# Antibody swaps against Plasmid stabilization protein, from Pseudomonadota

Target sequence: MRFRQLRGAIRDLDEALVHYARIHATLVRSLADEVGVARQRIGEQPDAWHPLGAGLRRYVLRRFPYTIIYRADPEEIVIVAYAHQRRRPGFWRNRLRTDE

Starting antibody Fv, each chain numbered sequentially from 1: VH: EVQLQQSGPELVQPGASVKISCKTSGYTFTKHAMHWVKQSHGKSLEWIGGIFPAFDITSYKQSFKDKATLTVDKSSSTAYMELNSLTSEDSAVYYCATEDRGYWGQGTLVTVSA VL: DILLTQSPAILSVSPGERVSFSCRASQSVNYYLHWFQQRINGSPRLLIEYATDLASGIPSRFSGSGSGTDFTLTINSVESEDIADYYCQQDLMLPWTFGSGTKLEIK

Computed backbone of the complex, before any changes:
């Protein structure tokens, strides 16, 4: 199963890592590790996580206030966003039109 | 509806220890850092340290490294700060505050009597 | 540690006047500068985050400006409820640091 990240998703993760570096450097590694595990679990079982409709699903991180928004296509998994829980629902929808 | 409720005022003798609690509600306690701040009478605010509950990761301002100990109880969504070997210089109001600075406890007055 | 210098120590103004509070950082904090209000016997209350962003529930008469090392909090028409101490705070780097504060008095 191939992974692809939209440009907005890359930015979301970069901003999250910068944020936690300002709190404690160890949290940067912890976030990166949890995201890595989350992506592995999504890749192993793309249909196991909460559906959002239109082929979209979400994976809620256990220890950080972020949700991975992804689309499970037949041959690839597209990471649409790393959404902080305080962001407006659906803020990432424009990414589906523009970052194809 | 985020609330941080701190324990009540403390009157203690020099050399003693005190443990201040900060009980939280209205947000996911384990996913956000909690910070502790000291305010001596007539003085500005001074950051003591912070703790990230999910990992028990702590950081301290160097001057508080041997003075303060930060802990959490995840099951009760409560943060704690213990101050040891108290002196008159430790008399202050102590606050807990959320990671985003948007919510603060009501403060805990610690008075170290002579 | 990043030193924040607030001036003046006391501002005394009449109701309805425009007032500005100054905060200067010893090195650049980019936009990681926040402003707090603290009324007598009260806890700090976040007014402005990230130099310019009004915090939730804060009246629009409050605004913030600046970046880098020079920052300003402004109240465009002071009300009697604004009697308080005002602090700037940076969180670009640990430890967090706070300015010494500016006391606002109403004539």
């Amino acid at each position: 199963m191939r992974f692809r990240q939209l440009r907005g998703a890359i930015r979301d993760l970069d901003e999250a890592l910068v944020h936690y570096a300002r709190i404690h450097a160890t949290l940067v590694r912890s976030l990166a590790d949890e995201v890595g595990v989350a992506r592995q679990r999504i890749g192993e079982q793309p249909d196991a996580w909460h559906p959002l409709g239109a082929g979209l699903r979400r994976y809620v991180l256990r220890r950080f206030p972020y949700t991975i928004i992804y689309r499970a296509d037949p041959e690839e998994i597209v990471i649409v966003a790393y959404a902080h829980q305080r962001r407006r629902p659906g803020f990432w929808r424009n990414r589906l039109r523009t970052d194809e | 509806e985020v609330q941080l409720q701190q324990s009540g005022p403390e009157l203690v003798q020099p050399g003693a220890s005190v443990k201040i609690s900060c009980k939280t509600s209205g947000y996911t306690f384990t996913k956000h850092a909690m910070h502790w701040v000291k305010q001596s009478h007539g003085k500005s605010l001074e950051w003591i340290g912070g703790i990230f509950p999910a990992f028990d990761i702590t950081s301290y301002k160097q001057s508080f490294k041997d003075k303060a100990t930060l802990t959490v109880d995840k099951s009760s969504s409560t943060a704690y700060m213990e101050l040891n070997s108290l002196t008159s210089e430790d008399s202050a109001v102590y606050y807990c505050a959320t990671e985003d600075r948007g919510y603060w406890g009501q403060g805990t007055l610690v008075t170290v009597s002579a | 540690d990043i030193l924040l210098t607030q001036s003046p120590a006391i501002l005394s103004v009449s109701p309805g006047e425009r007032v500005s509070f100054s905060c200067r950082a010893s090195q650049s904090v980019n936009y990681y500068l926040h402003w707090f209000q603290q009324r007598i016997n009260g806890s700090p209350r976040l007014l402005i985050e990230y130099a310019t962003d009004l915090a939730s529930g804060i009246p629009s008469r409050f605004s913030g400006s600046g970046s880098g090392t020079d920052f300003t909090l402004t109240i465009n028409s002071v009300e009697s409820e604004d009697i308080a101490d005002y602090y700037c705070q940076q969180d670009l780097m640990l430890p967090w640091t706070f300015g010494s504060g500016t006391k606002l008095e109403i004539k």

Structures and binding outcomes alike are computed here; none of them comes from a laboratory measurement.

## 1. Heavy-chain Ala54Asp with light-chain Leu92Met

Q: The template is the starting antibody. Heavy-chain Ala54, in CDR-H2, becomes Asp, and light-chain Leu92, in CDR-L3, becomes Met. How does this double mutant fare?

A: Computed binding goes down by a large margin, and the template stays as it is. Ala54 had packed against the target's Arg63, while Leu92 only grazed the target's Arg22. The mutant gives no pose reliable enough to show new contacts. An acidic Asp near Arg63 might even have looked attractive, so the contacts don't explain the drop, and the two swaps can't be separated.

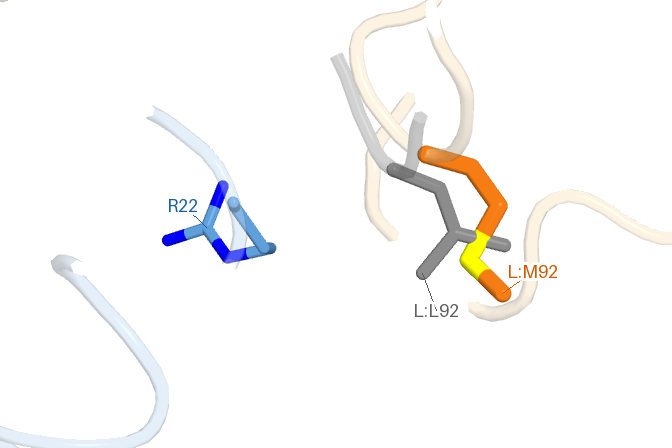
Light-chain Leu92Met beside the target's Arg22, with the old side chain gray, the new one orange and the target blue; the mutant is laid onto the earlier design's pose. The close-ups each come from a single predicted structure, whose polar contacts are dashed; only those that persist from model to model count as bonds in the text.

## 2. Light-chain Leu94Gln

Q: Light-chain Leu94, in CDR-L3, packs against the target's Ile23. What happens when this greasy side chain becomes the polar Gln?

A: Up goes computed binding, by a plain step, and the mutant becomes the template. Leu94 offered only hydrophobic packing. Gln94 instead uses its side chain to hydrogen-bond to the target's backbone at Arg22 and Ile23, and light-chain Trp96 now packs on Ile23 as well. A likely reason is that a polar side chain can satisfy exposed backbone groups, which Leu cannot do.

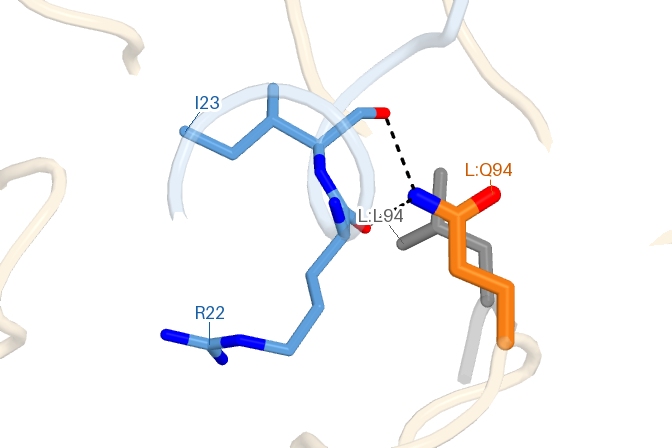
Light-chain Leu94Gln beside the target's Arg22 and Ile23.

## 3. Heavy-chain Phe52Arg with Ile57Tyr

Q: Two CDR-H2 residues of the heavy chain change together: Phe52 to Arg and Ile57 to Tyr. Can this part of the target accept them?

A: This mutant sends computed binding far down, so the template is kept. Phe52 had packed on the target's Leu27 and Phe64, and Ile57 on its His24, Thr26 and Leu27. No dependable pose replaces those contacts. Putting a charged Arg where Phe met two hydrophobic residues probably hurts, but the Ile57Tyr swap came along with it, so the blame can't be assigned.

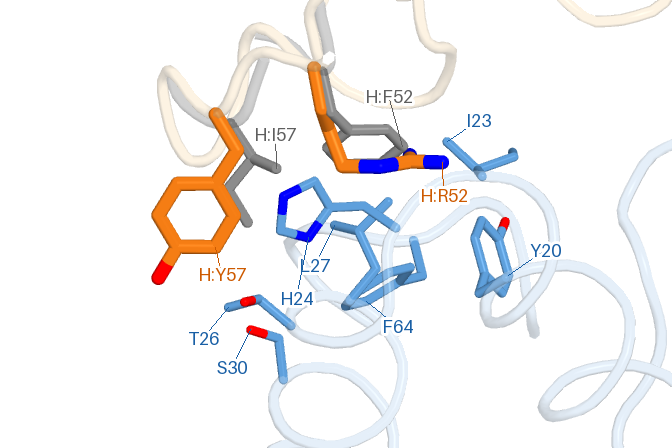
Heavy-chain Phe52Arg and Ile57Tyr, laid onto the earlier design's pose, near the target's Tyr20, Ile23, His24, Thr26, Leu27, Ser30 and Phe64.

## 4. Light-chain Asp91Ser

Q: Light-chain Asp91, in CDR-L3, faces the target's Arg22. What if it becomes Ser, which is small, polar and uncharged?

A: Computed binding drops heavily with this swap, and the template doesn't change. Asp91 had held Arg22 in two ways, by a hydrogen bond from its own backbone and by a salt bridge from its acidic side chain. The mutant's pose is too uncertain to show what remains. Ser cannot form the salt bridge, which may be part of the loss.

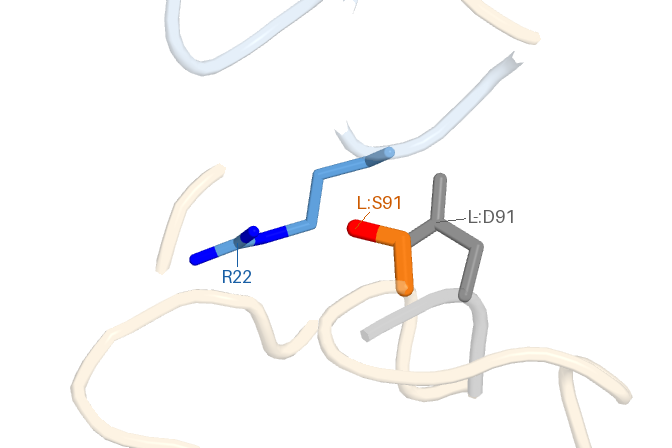
Light-chain Asp91Ser beside the target's Arg22.

## 5. Heavy-chain His32Leu

Q: Heavy-chain His32, in CDR-H1, packs on the target's Pro65. Would Leu, purely hydrophobic, do the job as well?

A: It does not in the model: computed binding goes far down, and His32 remains in the template. Leu could in principle pack on a proline, yet no trustworthy pose emerges to show it doing so. Leu lacks both the aromatic ring and the polarity of His, and one or both may matter here.

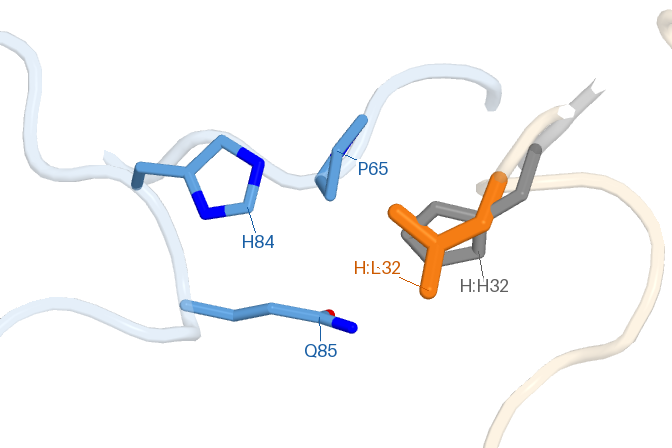
Heavy-chain His32Leu near the target's Pro65, His84 and Gln85.

## 6. Heavy-chain Phe55Leu with Ser59Trp

Q: Two more CDR-H2 residues of the heavy chain change at once. Phe55 shrinks to Leu, and Ser59 grows to Trp. What is the combined effect?

A: Together the swaps take computed binding up, again by a plain step, and this mutant is the new template. Phe55 had packed on the target's Leu27, Ser30, Arg63 and Phe64; Leu55 keeps Ser30 and Arg63. Ser59 gives up a side-chain hydrogen bond to the backbone of Ile23, while Trp59 packs on Ile23 and His24. Heavy-chain Ile57 loses its contact with Leu27. The broad aromatic surface of Trp may outweigh these losses, but the pair was never split.

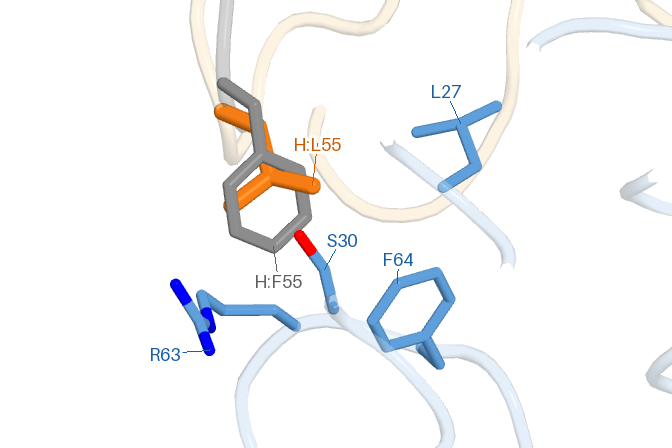
Heavy-chain Phe55Leu near the target's Leu27, Ser30, Arg63 and Phe64.

## 7. Light-chain Tyr32Phe

Q: Light-chain Tyr32, in CDR-L1, packs on the target's Arg22. The swap to Phe removes only a hydroxyl group. Does so small a change matter?

A: In the prediction it matters a great deal. Computed binding goes far down, and the template keeps Tyr32. The only contact seen before was packing on Arg22, which a Phe ring might be expected to preserve, and the mutant has no pose firm enough to inspect. The contacts therefore leave the result unexplained, though the lost polarity is the one chemical difference.

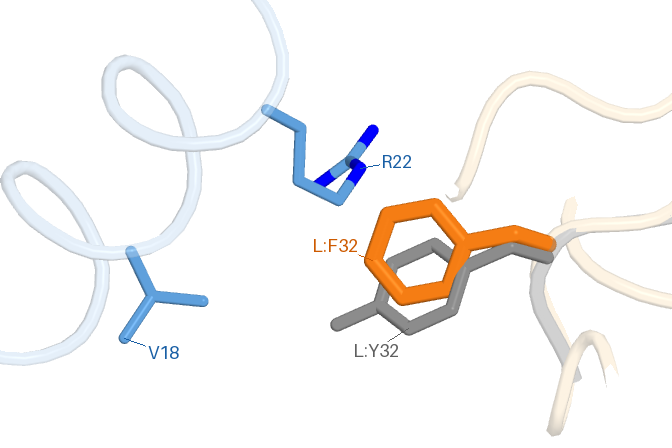
Light-chain Tyr32Phe, laid onto the earlier design's pose, near the target's Val18 and Arg22.

## 8. Heavy-chain Leu55Lys

Q: Heavy-chain Leu55, now in the template's CDR-H2, packs on the target's Ser30 and Arg63. How would a long, positively charged Lys fare there?

A: Badly, by the model's account: computed binding falls a long way and Leu55 stays in the template. Lys55 still packs on Arg63 but loses Ser30, and it brings a positive charge close to another one. Ile57 of the heavy chain also loses its contact with the target's His24. Repulsion between the like charges is a reasonable inference for the drop.

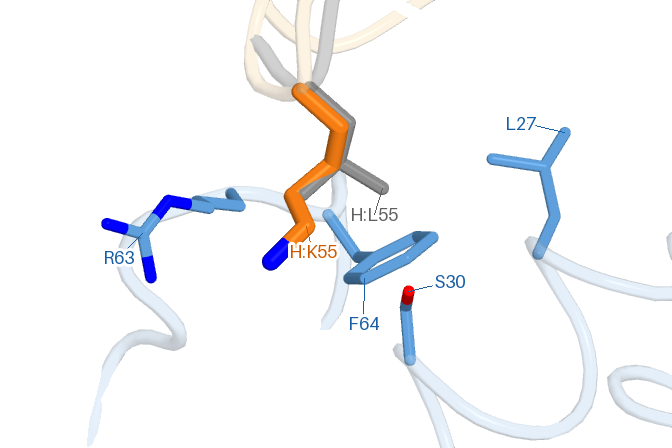
Heavy-chain Leu55Lys near the target's Leu27, Ser30, Arg63 and Phe64.

## 9. Heavy-chain His32Tyr

Q: Heavy-chain position 32, in CDR-H1, comes up again. This time His32 becomes Tyr, a larger aromatic residue that is also polar. What follows?

A: A plain gain follows. Computed binding goes up, and the mutant takes over as the template. His32 touched only the target's Pro65, whereas Tyr32 packs on Pro65, His84 and Gln85. The larger ring probably helps by covering more of the target, while its hydroxyl keeps some polar character.

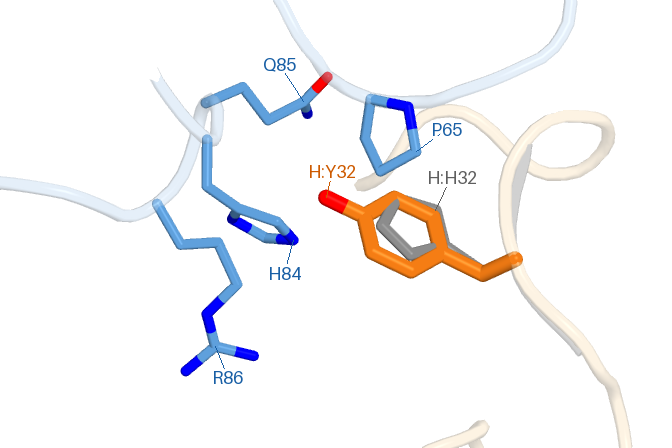
Heavy-chain His32Tyr near the target's Pro65, His84, Gln85 and Arg86.

## 10. Light-chain Thr52Ser

Q: Light-chain Thr52 lies in CDR-L2 and makes no lasting contact with the target. Does trimming it to Ser, which removes a methyl group, have any effect?

A: Computed binding stays about level, so the template is not replaced. Neither Thr52 nor Ser52 touches the target steadily. A mild swap at a residue away from the interface would be expected to do little.

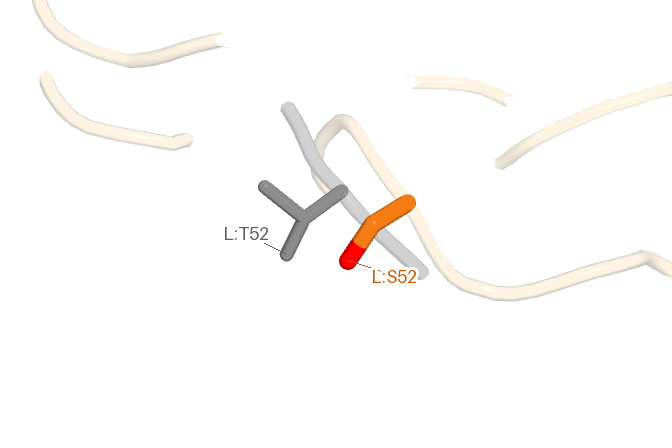
Light-chain Thr52Ser, with no target residue close enough to be drawn.

## 11. Heavy-chain Leu55Gly

Q: Heavy-chain Leu55, in CDR-H2, packs on the target's Ser30, Arg63 and Phe64. What if Gly takes its side chain away altogether?

A: The cost is large: computed binding goes far down, and the template holds on to Leu55. Gly55 has no steady contact with the target. Heavy-chain Trp59 picks up packing on Leu27, but that doesn't make up the difference. The loss of hydrophobic bulk is the likely reason.

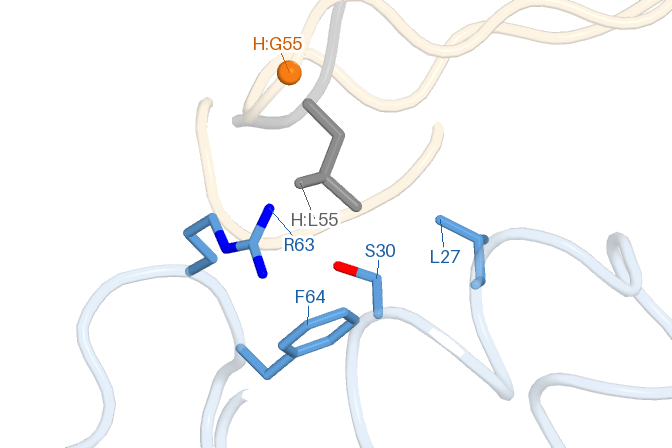
Heavy-chain Leu55Gly near the target's Leu27, Ser30, Arg63 and Phe64.

## 12. Light-chain Tyr50Gln

Q: Light-chain Tyr50, in CDR-L2, hydrogen-bonds to the target's Arg22. Can Gln, polar but not aromatic, stand in for it?

A: Little changes in computed binding, and the template keeps Tyr50. Gln50 makes only a fleeting contact with Arg22, so the hydrogen bond is gone. Its loss seems to cost little, perhaps because other light-chain residues also engage Arg22.

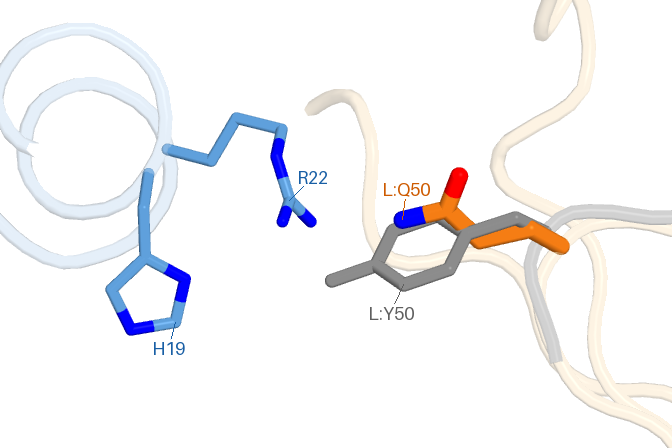
Light-chain Tyr50Gln near the target's His19 and Arg22.

## 13. Heavy-chain Phe52Leu

Q: Heavy-chain Phe52, in CDR-H2, packs on the target's Leu27 and Phe64. Leu is hydrophobic too, but smaller and not aromatic. Is that close enough?

A: The model says no, with computed binding going far down and Phe52 retained in the template. Yet Leu52 packs on the same two residues, and heavy-chain Trp59 even gains a contact with Leu27. The contact list doesn't account for the loss. Leu's smaller size and missing ring are the obvious suspects.

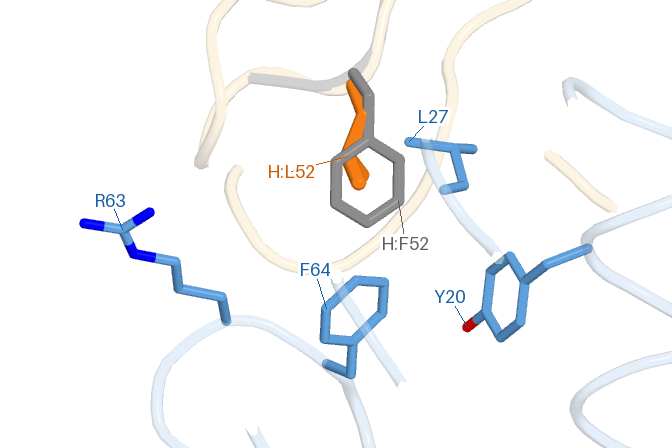
Heavy-chain Phe52Leu near the target's Tyr20, Leu27, Arg63 and Phe64.

## 14. Light-chain Asp91Asn

Q: Light-chain Asp91, in CDR-L3, forms a salt bridge with the target's Arg22. Asn has nearly the same shape but no charge. What does the swap do?

A: Almost nothing: computed binding holds about steady, and Asp91 stays in the template. The salt bridge disappears, while Asn91 makes a hydrogen bond to Arg22 through its own backbone. Losing the charge thus looks tolerable in itself, so it cannot alone explain the large drop seen with Ser91. Asn's closer match to Asp in size may help.

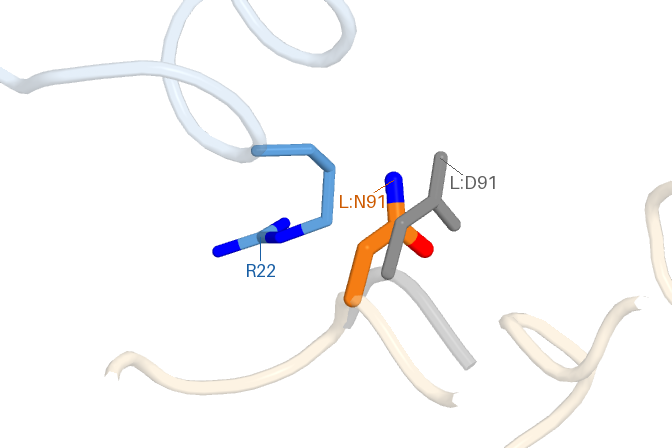
Light-chain Asp91Asn beside the target's Arg22.

## 15. Heavy-chain Phe52Leu with Glu99His

Q: Phe52Leu returns in the heavy chain, now joined by Glu99His in CDR-H3. Does the company change its fate?

A: Computed binding again goes far down, and the template is unchanged. Phe52 had packed on the target's Leu27 and Phe64; Glu99 had hydrogen-bonded to its His19 and packed on Ile23. No reliable pose shows what becomes of them. Since Phe52Leu alone already brings a large drop, the effect of Glu99His remains unknown.

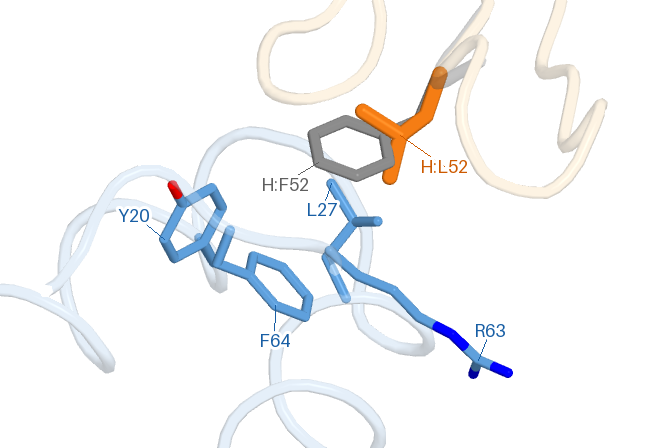
Heavy-chain Phe52Leu, laid onto the earlier design's pose, near the target's Tyr20, Leu27, Arg63 and Phe64.

## 16. Heavy-chain Asp100Trp

Q: Heavy-chain Asp100, in CDR-H3, forms a salt bridge with the target's Arg86. What if bulky, uncharged Trp replaces it?

A: No real shift appears in computed binding, and the template keeps Asp100. Trp100 packs on Arg86 in place of the salt bridge, while heavy-chain Tyr32 loses its contact with Gln85. Packing by a large aromatic side chain may roughly compensate for the lost charge pairing.

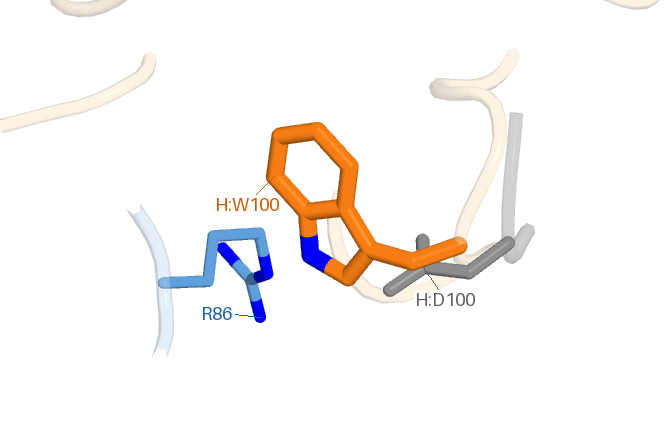
Heavy-chain Asp100Trp beside the target's Arg86.

## 17. Heavy-chain Tyr32Leu

Q: Leu is tried once more at heavy-chain position 32, this time replacing the template's Tyr32. What does the CDR-H1 swap do now?

A: Computed binding plunges, and Tyr32 stays in the template. Leu32 still packs on the target's Pro65 but gives up His84 and Gln85. Other heavy-chain residues gain contacts, Lys31 with Arg62, Glu99 with His19 and Tyr103 with Arg86, without rescuing the mutant. The missing aromatic ring is a plausible cause.

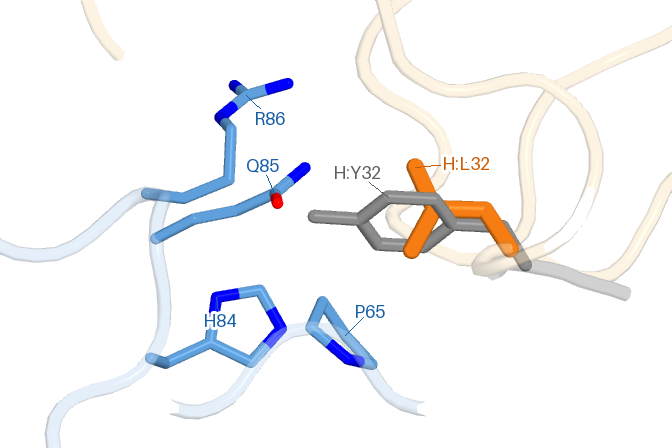
Heavy-chain Tyr32Leu near the target's Pro65, His84, Gln85 and Arg86.

## 18. Light-chain Tyr50Arg

Q: Light-chain Tyr50, in CDR-L2, hydrogen-bonds to the target's Arg22. What does a positively charged Arg do in its place?

A: Computed binding barely moves, and the template keeps Tyr50. Arg50 makes no steady contact with the target, as might be expected when two positive charges face each other. As with Gln50, losing the hydrogen bond costs little.

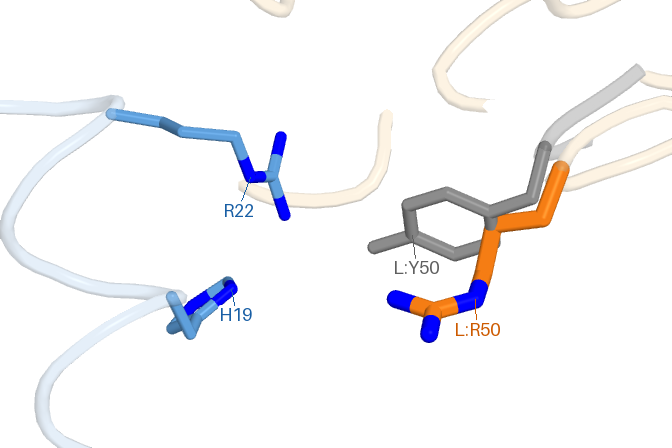
Light-chain Tyr50Arg near the target's His19 and Arg22.

## The final design

The last template is the best design overall. It carries heavy-chain His32Tyr, Phe55Leu and Ser59Trp, plus light-chain Leu94Gln, and its computed binding is far above that of the starting antibody.

Final antibody Fv: VH: EVQLQQSGPELVQPGASVKISCKTSGYTFTKYAMHWVKQSHGKSLEWIGGIFPALDITWYKQSFKDKATLTVDKSSSTAYMELNSLTSEDSAVYYCATEDRGYWGQGTLVTVSA VL: DILLTQSPAILSVSPGERVSFSCRASQSVNYYLHWFQQRINGSPRLLIEYATDLASGIPSRFSGSGSGTDFTLTINSVESEDIADYYCQQDLMQPWTFGSGTKLEIK

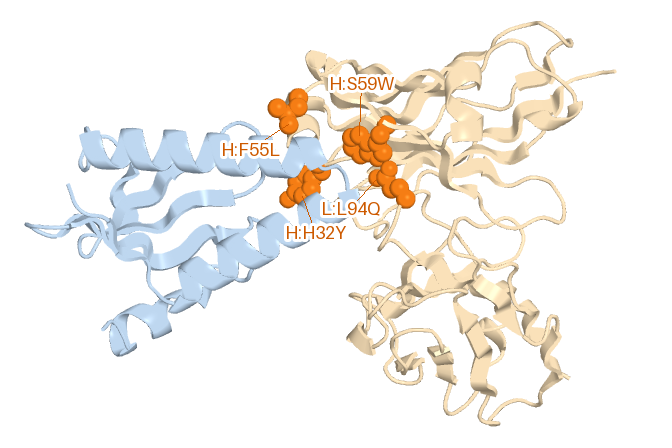
The whole final complex, with the target pale blue, the antibody pale orange and the side chains that differ from the start shown as orange spheres.

## What this target wants from a binder

The predictions favor a heavy chain that covers the target's hydrophobic patch with well-sized side chains. Position 52 wants Phe; even Leu fares far worse. Position 55 favors Leu over Lys or Gly, so moderate hydrophobic bulk suits it, while a positive charge near the target's Arg63 is best avoided. Whether Leu55 beats the original Phe is unsettled, because that swap arrived with Trp59, a promising but untested partner on Ile23 and His24. Position 32 wants a polar aromatic residue: Tyr ranks above His, and Leu fails against both.

On the light chain, the predictions favor Gln94, which reaches the target's backbone, and Tyr32, whose hydroxyl should be kept. Position 91, facing Arg22, accepts Asp or Asn but not Ser.

Some positions are forgiving. Light-chain 50 and 52 tolerate the swaps tried, and heavy-chain 100 takes either Asp or Trp opposite Arg86. Heavy-chain 54, 57 and 99 and light-chain 92 changed only in combinations that fared badly, so their own preferences stay open. Heavy-chain Lys31, which hydrogen-bonds to the backbone of the target's Leu61, was never varied; keeping it is the cautious choice.